User: What surface of the DUF3310 domain-containing protein does this nanobody cover?

Target sequence: MNHPVYKPKHYAKGPIECIDAVDVAISDLSGTEAHYTASAIQYLWRWKAKGGAEDLRKARWYIDRLIEKVDRR

Starting nanobody: EVQLVESGGGVVQPGGSLRLSCVASRITVGSVNMAWYRQTPGNQRDWLATIYSSGTLVYADSVKGRFTVSRDNAKNTVYLQMNSLRPEDTALYYCRDETNDYWGQGTLVTVSS

Computed backbone of the complex, before any changes:
């Protein structure tokens, strides 16, 4: 055992990790689909640390917008 | 705390061009996702374009090909280049820090003959 109890910061979620996830998730999307997807991911990423249930409601709103766009095709 | 200040709005003829600026303080524009929105009276704000911190650019269909977002990290500024302007582009234009939910106060663009 190299350390008794060591929890380095790179195990924690941060804006850099979310930004990388968003970039990968939208790499094959464009326009409004990319925007709604990126927004939903960001709110799901941060909700417990920042906005709580309100961030979950925001994520849901963007998912609903994305569903509506897909359904109208 | 965080301030976003838009400028560059004005009155322009149809077919004309304008360049909007958004100068940020207390955040670094290259470290967050920055976006442009616009609003007409009685309507919700419409998303136009985002420049992600990675440099990825996405545009709403209504402005793709006419509007370009860019970023100058040395000046901590985001730009919206608007070309081929139409009367329906008349609106109050806002920049937004998408990552932290900060908005500017807006700059008015009027496209009128």
């Amino acid at each position: 055992m190299n350390h008794p109890v060591y929890k380095p910061k790179h195990y924690a979620k941060g804006p850099i990790e979310c930004i990388d996830a968003v970039d990968v998730a939208i790499s094959d999307l464009s326009g409004t689909e990319a925007h709604y997807t990126a927004s939903a991911i960001q709110y799901l990423w941060r909700w417990k640390a920042k906005g709580g249930a309100e961030d979950l409601r925001k994520a849901r709103w963007y998912i609903d917008r994305l569903i509506e766009k897909v359904d109208r095709r | 705390e965080v301030q976003l200040v838009e400028s560059g709005g004005g009155v322009v003829q149809p077919g004309g061009s304008l360049r909007l600026s958004c100068v940020a303080s207390r955040i670094t524009v290259g470290s967050v996702n920055m976006a442009w929105y616009r609003q007409t009276p009685g309507n919700q704000r419409d998303w136009l374009a985002t420049i992600y911190s990675s440099g990825t650019l996405v545009y709403a269909d209504s402005v793709k090909g006419r509007f370009t977002v860019s970023r100058d990290n040395a000046k901590n500024t985001v730009y919206l280049q608007m070309n081929s302007l139409r009367p329906e582009d008349t609106a109050l234009y806002y920049c937004r820090d998408e990552t932290n939910d900060y908005w500017g106060q807006g700059t008015l663009v009027t496209v009128s003959s």

Advisor: It covers a mostly helical face. Numbering each chain sequentially, without an antibody scheme, the binder's CDR2 lies over the target's I19, V22, I26, A34 and A38, with S54 hydrogen-bonded to target D23. Framework W47 rests against target G31 and H35. In CDR3, R96 and the E98 backbone hydrogen-bond to target Y43 and Q42 respectively, and D101 forms a salt bridge with target R46. All structures and binding effects here are computed; none of these binders has been made or tested.

User: What do the binder substitutions Y59S and D101R do?

Advisor: They are predicted to leave binding about the same, so the start remains the running best. Position 59 only grazes the target either way. R101 gives up the salt bridge to target R46 but pairs with D55 and leans on Y43, perhaps an even trade.

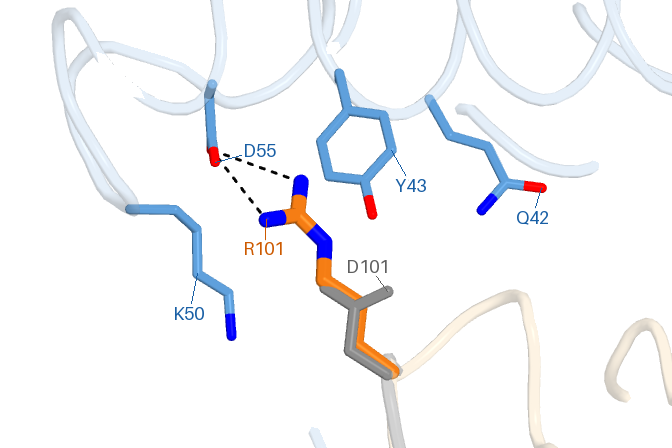
D101R near target Q42, Y43, K50 and D55, with the old binder laid onto the new pose; in close-ups, old side chains are gray, new ones orange and target residues blue. In every panel, a dashed line is a polar contact in that particular model; a bond that most other predictions lack is treated as absent in the text.

User: And S31T, T50P, T56N and D101E?

Advisor: This variant is predicted to weaken binding greatly, and it has no reliable pose. Of the replaced residues, only D101 makes a substantial contact. Proline might distort the strand at the base of CDR2, though no substitution is isolated.

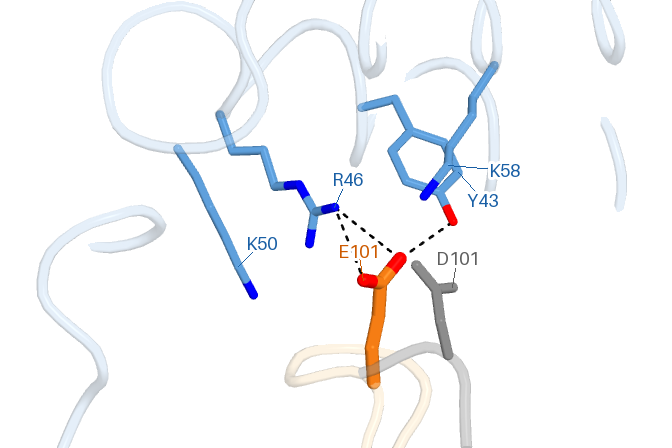
D101E with target Y43, R46, K50 and K58.

User: What about N33Y, S54N, T56L and D101Y?

Advisor: The set is predicted to be harmful. Its placement is uncertain, but it replaces the binder's partners for target D23 and R46, and tyrosine cannot form a salt bridge.

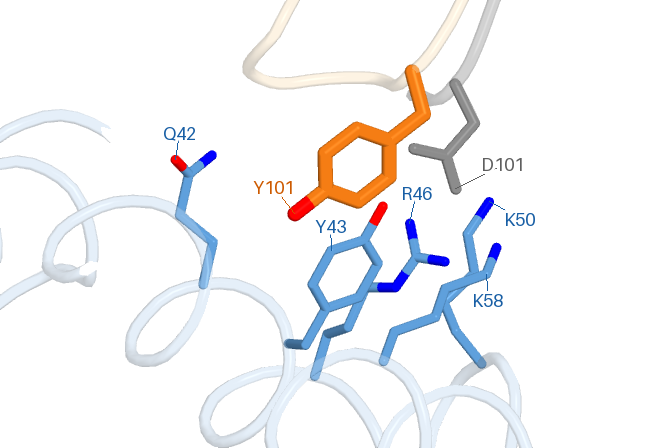
D101Y with target Q42, Y43, R46, K50 and K58.

User: How do S53T, E98P and T99S fare?

Advisor: They are predicted to weaken binding. The contacts don't explain why: T53 adds a hydrogen bond to target D23, P98 keeps the backbone bond to Q42, and S99 gains one to R46.

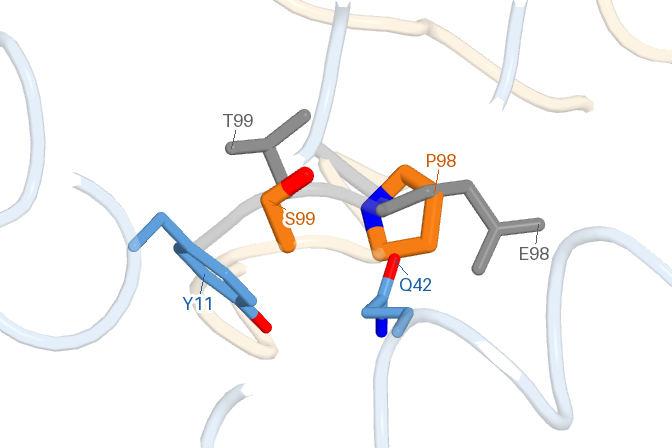
T99S and E98P near target Y11 and Q42, with the old binder laid onto the new pose.

User: Suppose the substitutions are S31P, N33Y, S54A and Y59K?

Advisor: Weaker binding is predicted, without a dependable pose. A54 lacks the hydroxyl that bonds to target D23, and proline and tyrosine could reshape CDR1, which originally just brushes target I19 and Q42.

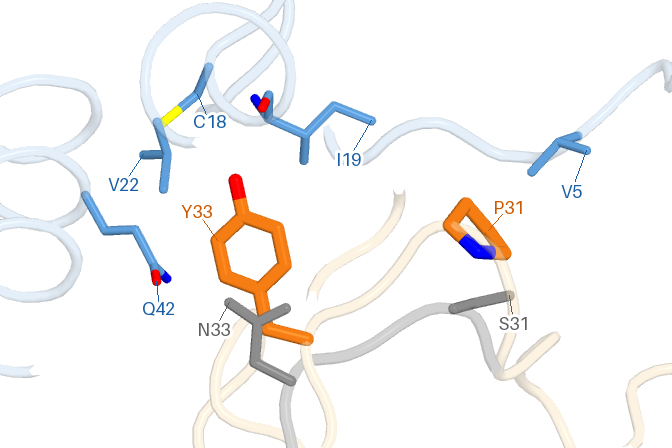
N33Y and S31P with target V5, C18, I19, V22 and Q42.

User: What happens with S53T, S54V, T99D and D101K?

Advisor: The combination is predicted to be harmless but no real gain, so the start stays. The binder sits differently, with T53 bonded to target Y11 and V54 against Y11, C18 and I19. K101 has no steady partner, while D99 takes over the R46 salt bridge and hydrogen-bonds to Y43 and, through the backbone, K58. Gains and losses seem to cancel.

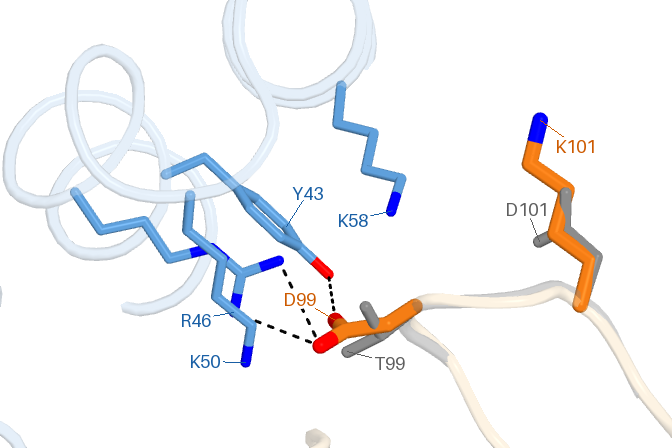
T99D and D101K near target Y43, R46, K50 and K58, with the old binder laid onto the new pose.

User: And Y52G, S54I and T56V?

Advisor: These are predicted to be very harmful, and no convincing pose emerges. Glycine removes the ring covering target V22, I26 and A38, while isoleucine cannot hydrogen-bond to D23. Both losses may matter.

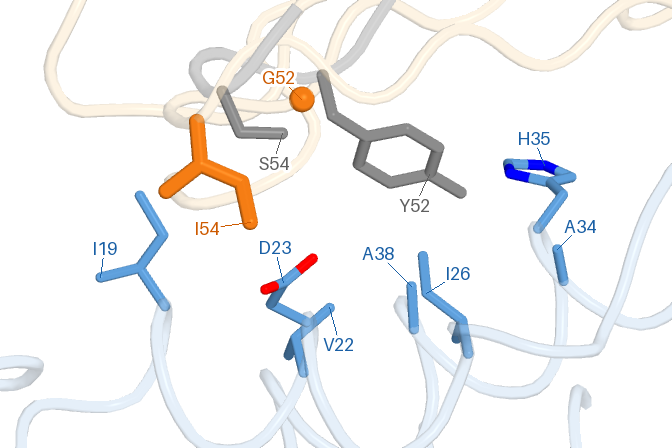
Y52G and S54I with target I19, V22, D23, I26, A34, H35 and A38.

User: What about S54T with T56I?

Advisor: The pair is predicted to weaken binding. T54 retains a hydroxyl and T56 only skims target I26, so the old contacts say little, and the new pose is too uncertain to help.

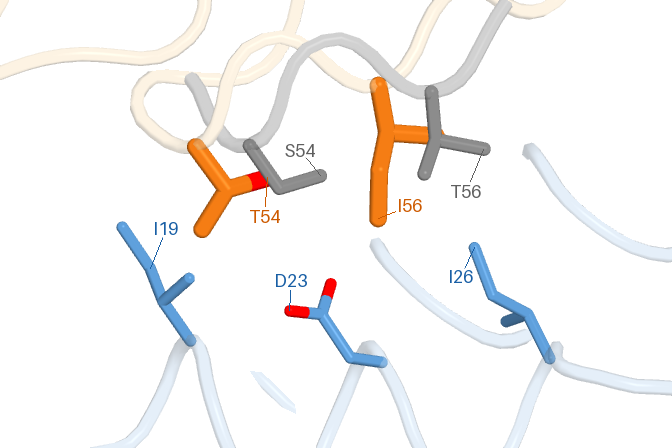
S54T and T56I with target I19, D23 and I26.

User: How about S54T, T56L, T99D and D101E?

Advisor: Together they are predicted to strengthen binding, and this variant becomes the running best. The pose shifts. T54 leaves target D23 to touch C18 and I19 and bond with Q42, while L56 covers I19 and V22. Binder Y52 moves off V22 and I26 to bond with the backbone of H35 and S39, and R96 loses Y43.

D99 forms salt bridges with target R46 and K50, plus hydrogen bonds to Y43 and, through the backbone, K58. E101 pairs with K58, though near the like-charged E54. Acids facing a basic patch and leucine on a nonpolar one plausibly both help.

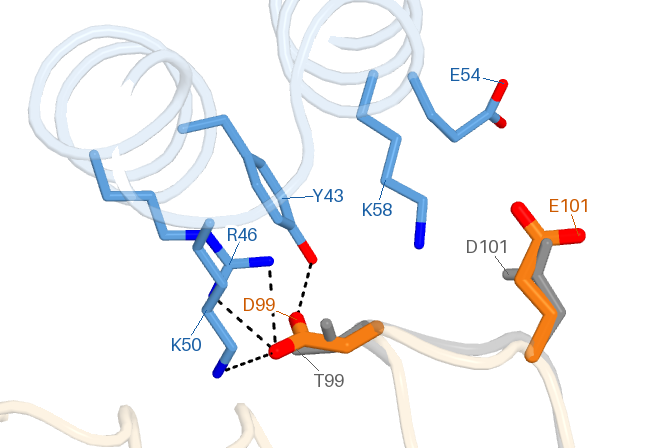
T99D and D101E near target Y43, R46, K50, E54 and K58, with the old binder laid onto the new pose.

User: From there, what do T50G, V58W and Y59T do?

Advisor: A large loss of binding is predicted, with no trustworthy pose. Binder V58 fits against target A34 and H35, where tryptophan may be too bulky, and glycine could loosen the strand beside H35.

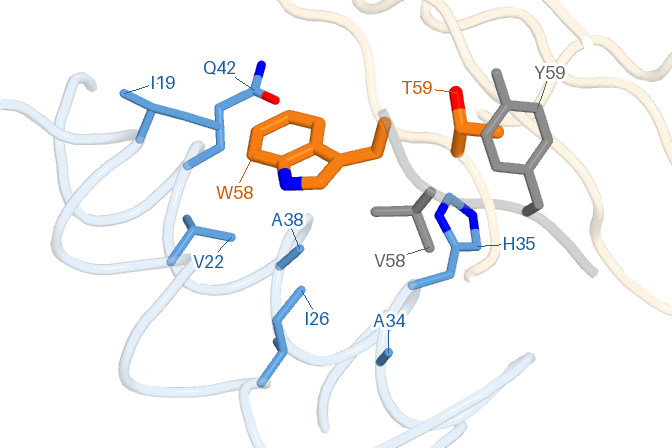
V58W and Y59T with target I19, V22, I26, A34, H35, A38 and Q42.

User: And S31D with L56N?

Advisor: This pair is predicted to be helpful and is carried into the running best. N56 still lies against target I19 and V22, and its amide adds hydrogen bonds to D23 and the I19 backbone. D31 keeps serine's backbone bond to target K50, and its charge may suit that basic neighborhood.

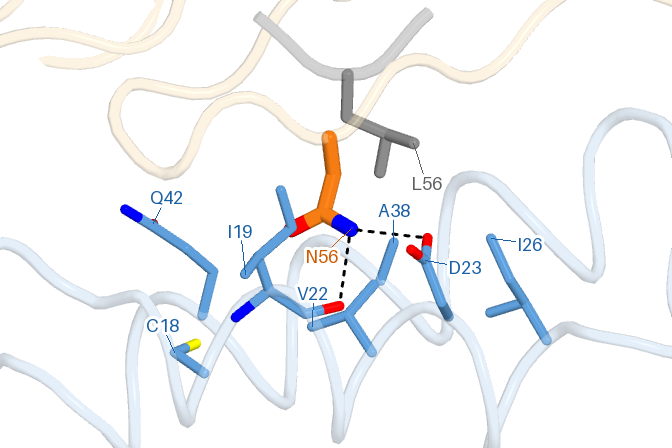
L56N with target C18, I19, V22, D23, I26, A38 and Q42.

User: What about Y52N and S53T?

Advisor: They are predicted to weaken binding sharply, leaving the pose unresolved. Binder Y52 lies along target A38, S39 and Q42 and bonds to H35 and S39, a span asparagine probably cannot cover. T53 might also disturb serine's bond to Q42.

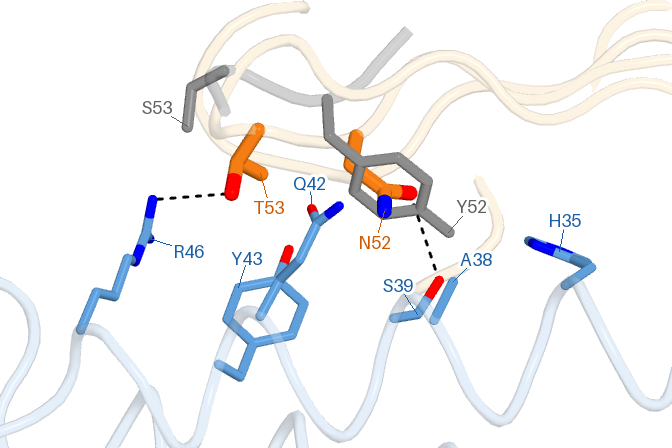
Y52N and S53T with target H35, A38, S39, Q42, Y43 and R46.

User: How do N56R, Y59L, E98L and D99P fare?

Advisor: The variant is predicted to be very harmful and cannot be placed reliably. Proline removes the charge that pairs with target R46 and K50, and arginine may not fit asparagine's spot beside I19 and V22.

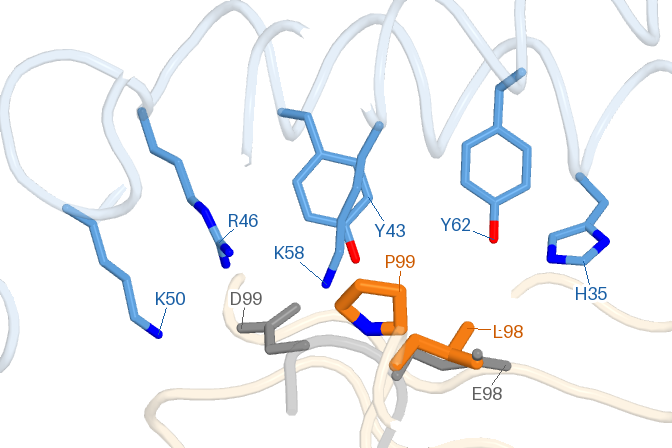
D99P and E98L near target H35, Y43, R46, K50, K58 and Y62, with the variant laid onto the earlier design's pose.

User: And D31S with V58A?

Advisor: Much weaker binding is predicted, with no settled pose. Serine at 31 makes the same backbone bond in an earlier running best, so suspicion falls more on alanine, which may leave a gap against target A34 and H35.

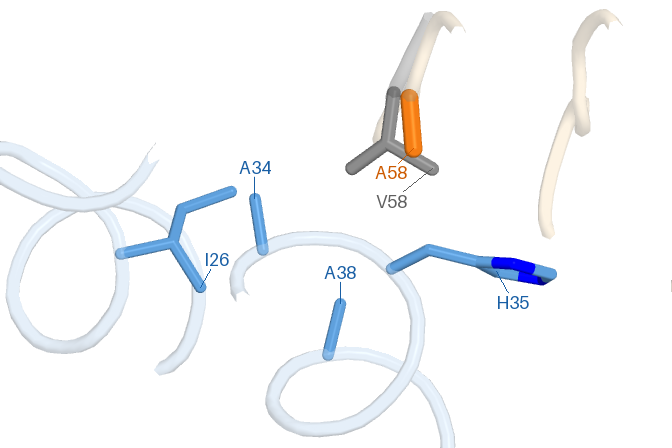
V58A with target I26, A34, H35 and A38.

User: What do D31A, N56T and N100G do?

Advisor: They are predicted to be harmful. A31 keeps the backbone bond to target K50, and G100 loses only a faint touch on K58. The clearest loss is at T56, which hardly reaches target I19, V22 or D23, although binder W47 gains contact with target G31 and T32.

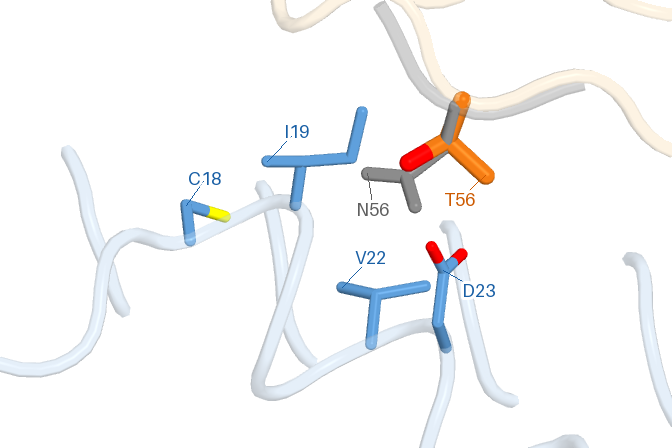
N56T with target C18, I19, V22 and D23.

User: Suppose the changes are D31L, N56I and D99R?

Advisor: These are predicted to weaken binding severely, and the pose is doubtful. R99 would bring positive charge toward target R46 and K50, where repulsion is plausible, and isoleucine cannot make the side-chain hydrogen bonds of N56.

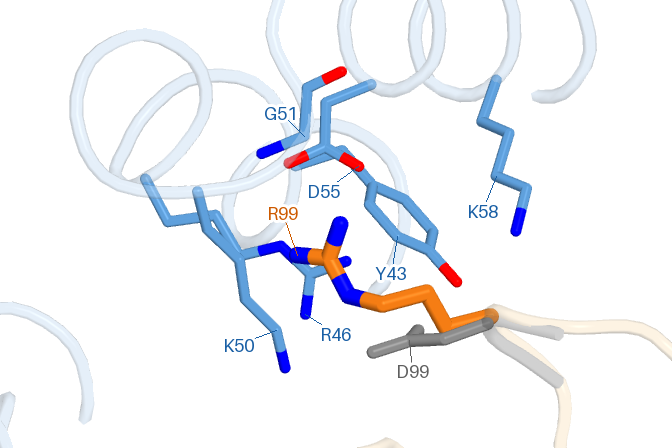
D99R near target Y43, R46, K50, G51, D55 and K58, with the variant laid onto the earlier design's pose.

User: What about G55R, N56L and E98L?

Advisor: The trio is predicted to strengthen binding, making it the running best. L56 covers target I19 and V22 without asparagine's hydrogen bonds, R55 only brushes I19, and L98 keeps the backbone bond to K58. Binder W47 gains target G31 and T32, and T50 bonds to H35, but binder N33 and S53 lose their bonds to Q42, and Y52 its bond to the S39 backbone. These mixed changes don't clearly explain the gain.

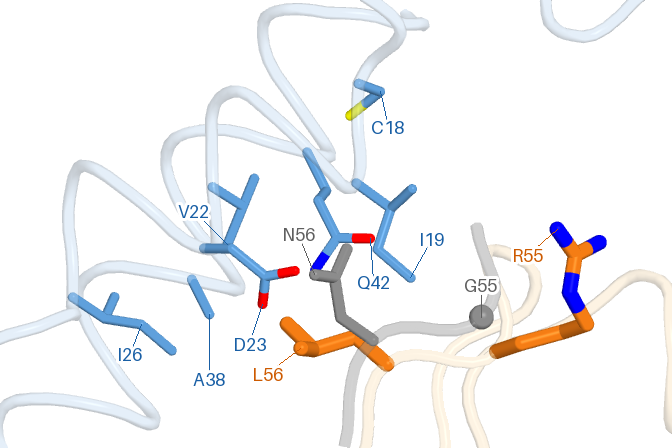
N56L and G55R with target C18, I19, V22, D23, I26, A38 and Q42.

User: And N33S, Y52F, S53F and E101N?

Advisor: That variant is predicted to be harmful. F52 keeps the ring contacts but loses the hydrogen bonds to target H35 and S39. S33 drops a bond to Y43, N101 the salt bridge to K58, and L98 its backbone bond to K58. F53 settles against target Q42 and R46, apparently without compensating.

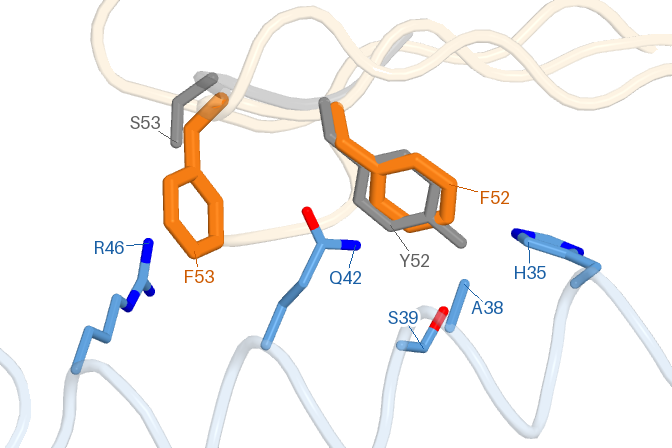
Y52F and S53F with target H35, A38, S39, Q42 and R46.

User: How do Y52Q, T54M and L98F fare?

Advisor: They are predicted to weaken binding greatly, with no credible pose. Glutamine removes the ring lying along target A38, S39 and Q42, and methionine removes the hydroxyl bonded to Q42, either of which could unseat CDR2.

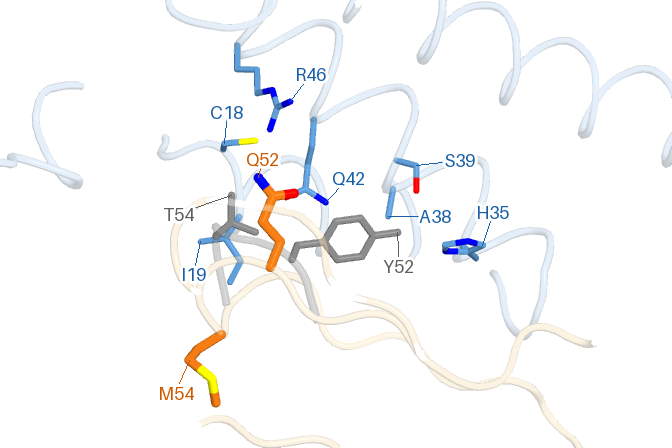
Y52Q and T54M near target C18, I19, H35, A38, S39, Q42 and R46, with the variant laid onto the earlier design's pose.

User: Which design is best overall?

Advisor: The one carrying S31D, S54T, G55R, T56L, E98L, T99D and D101E relative to the start. It is predicted to bind far better, though its modelled interface is only moderately confident.

Final sequence: EVQLVESGGGVVQPGGSLRLSCVASRITVGDVNMAWYRQTPGNQRDWLATIYSTRLLVYADSVKGRFTVSRDNAKNTVYLQMNSLRPEDTALYYCRDLDNEYWGQGTLVTVSS

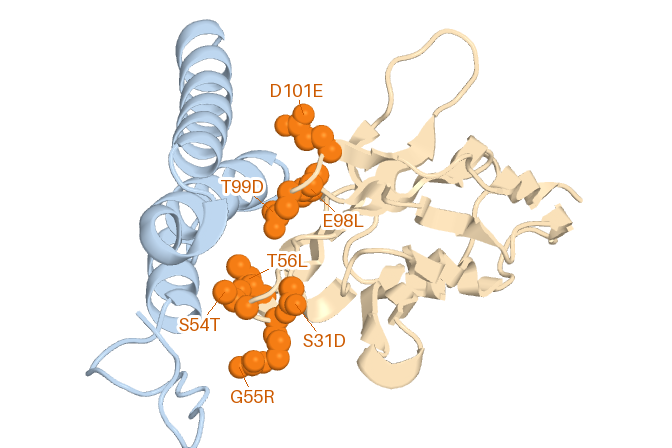
The whole final complex, with the target pale blue, the binder pale orange and side chains differing from the start as orange spheres.

User: What does this target want from a binder?

Advisor: The predictions favor acidic CDR3 residues facing its basic patch: D99 for target R46, K50 and Y43, and E101 for K58. In CDR2 they favor Y52, with both ring and hydroxyl, along the helix from target H35 to Q42; a small hydroxyl residue, T54, by C18 and Q42; leucine or asparagine at 56 over I19 and V22; and valine at 58 against A34 and H35. Framework W47 covers target G31, T32 and H35. Binder positions 31 and 98 bond through the backbone, so their side chains seem freer.

The predictions disfavor replacing Y52, making V58 much larger or smaller, putting arginine at 99, and introducing proline into these loops. Every variant changes several residues at once, so these preferences remain inferences.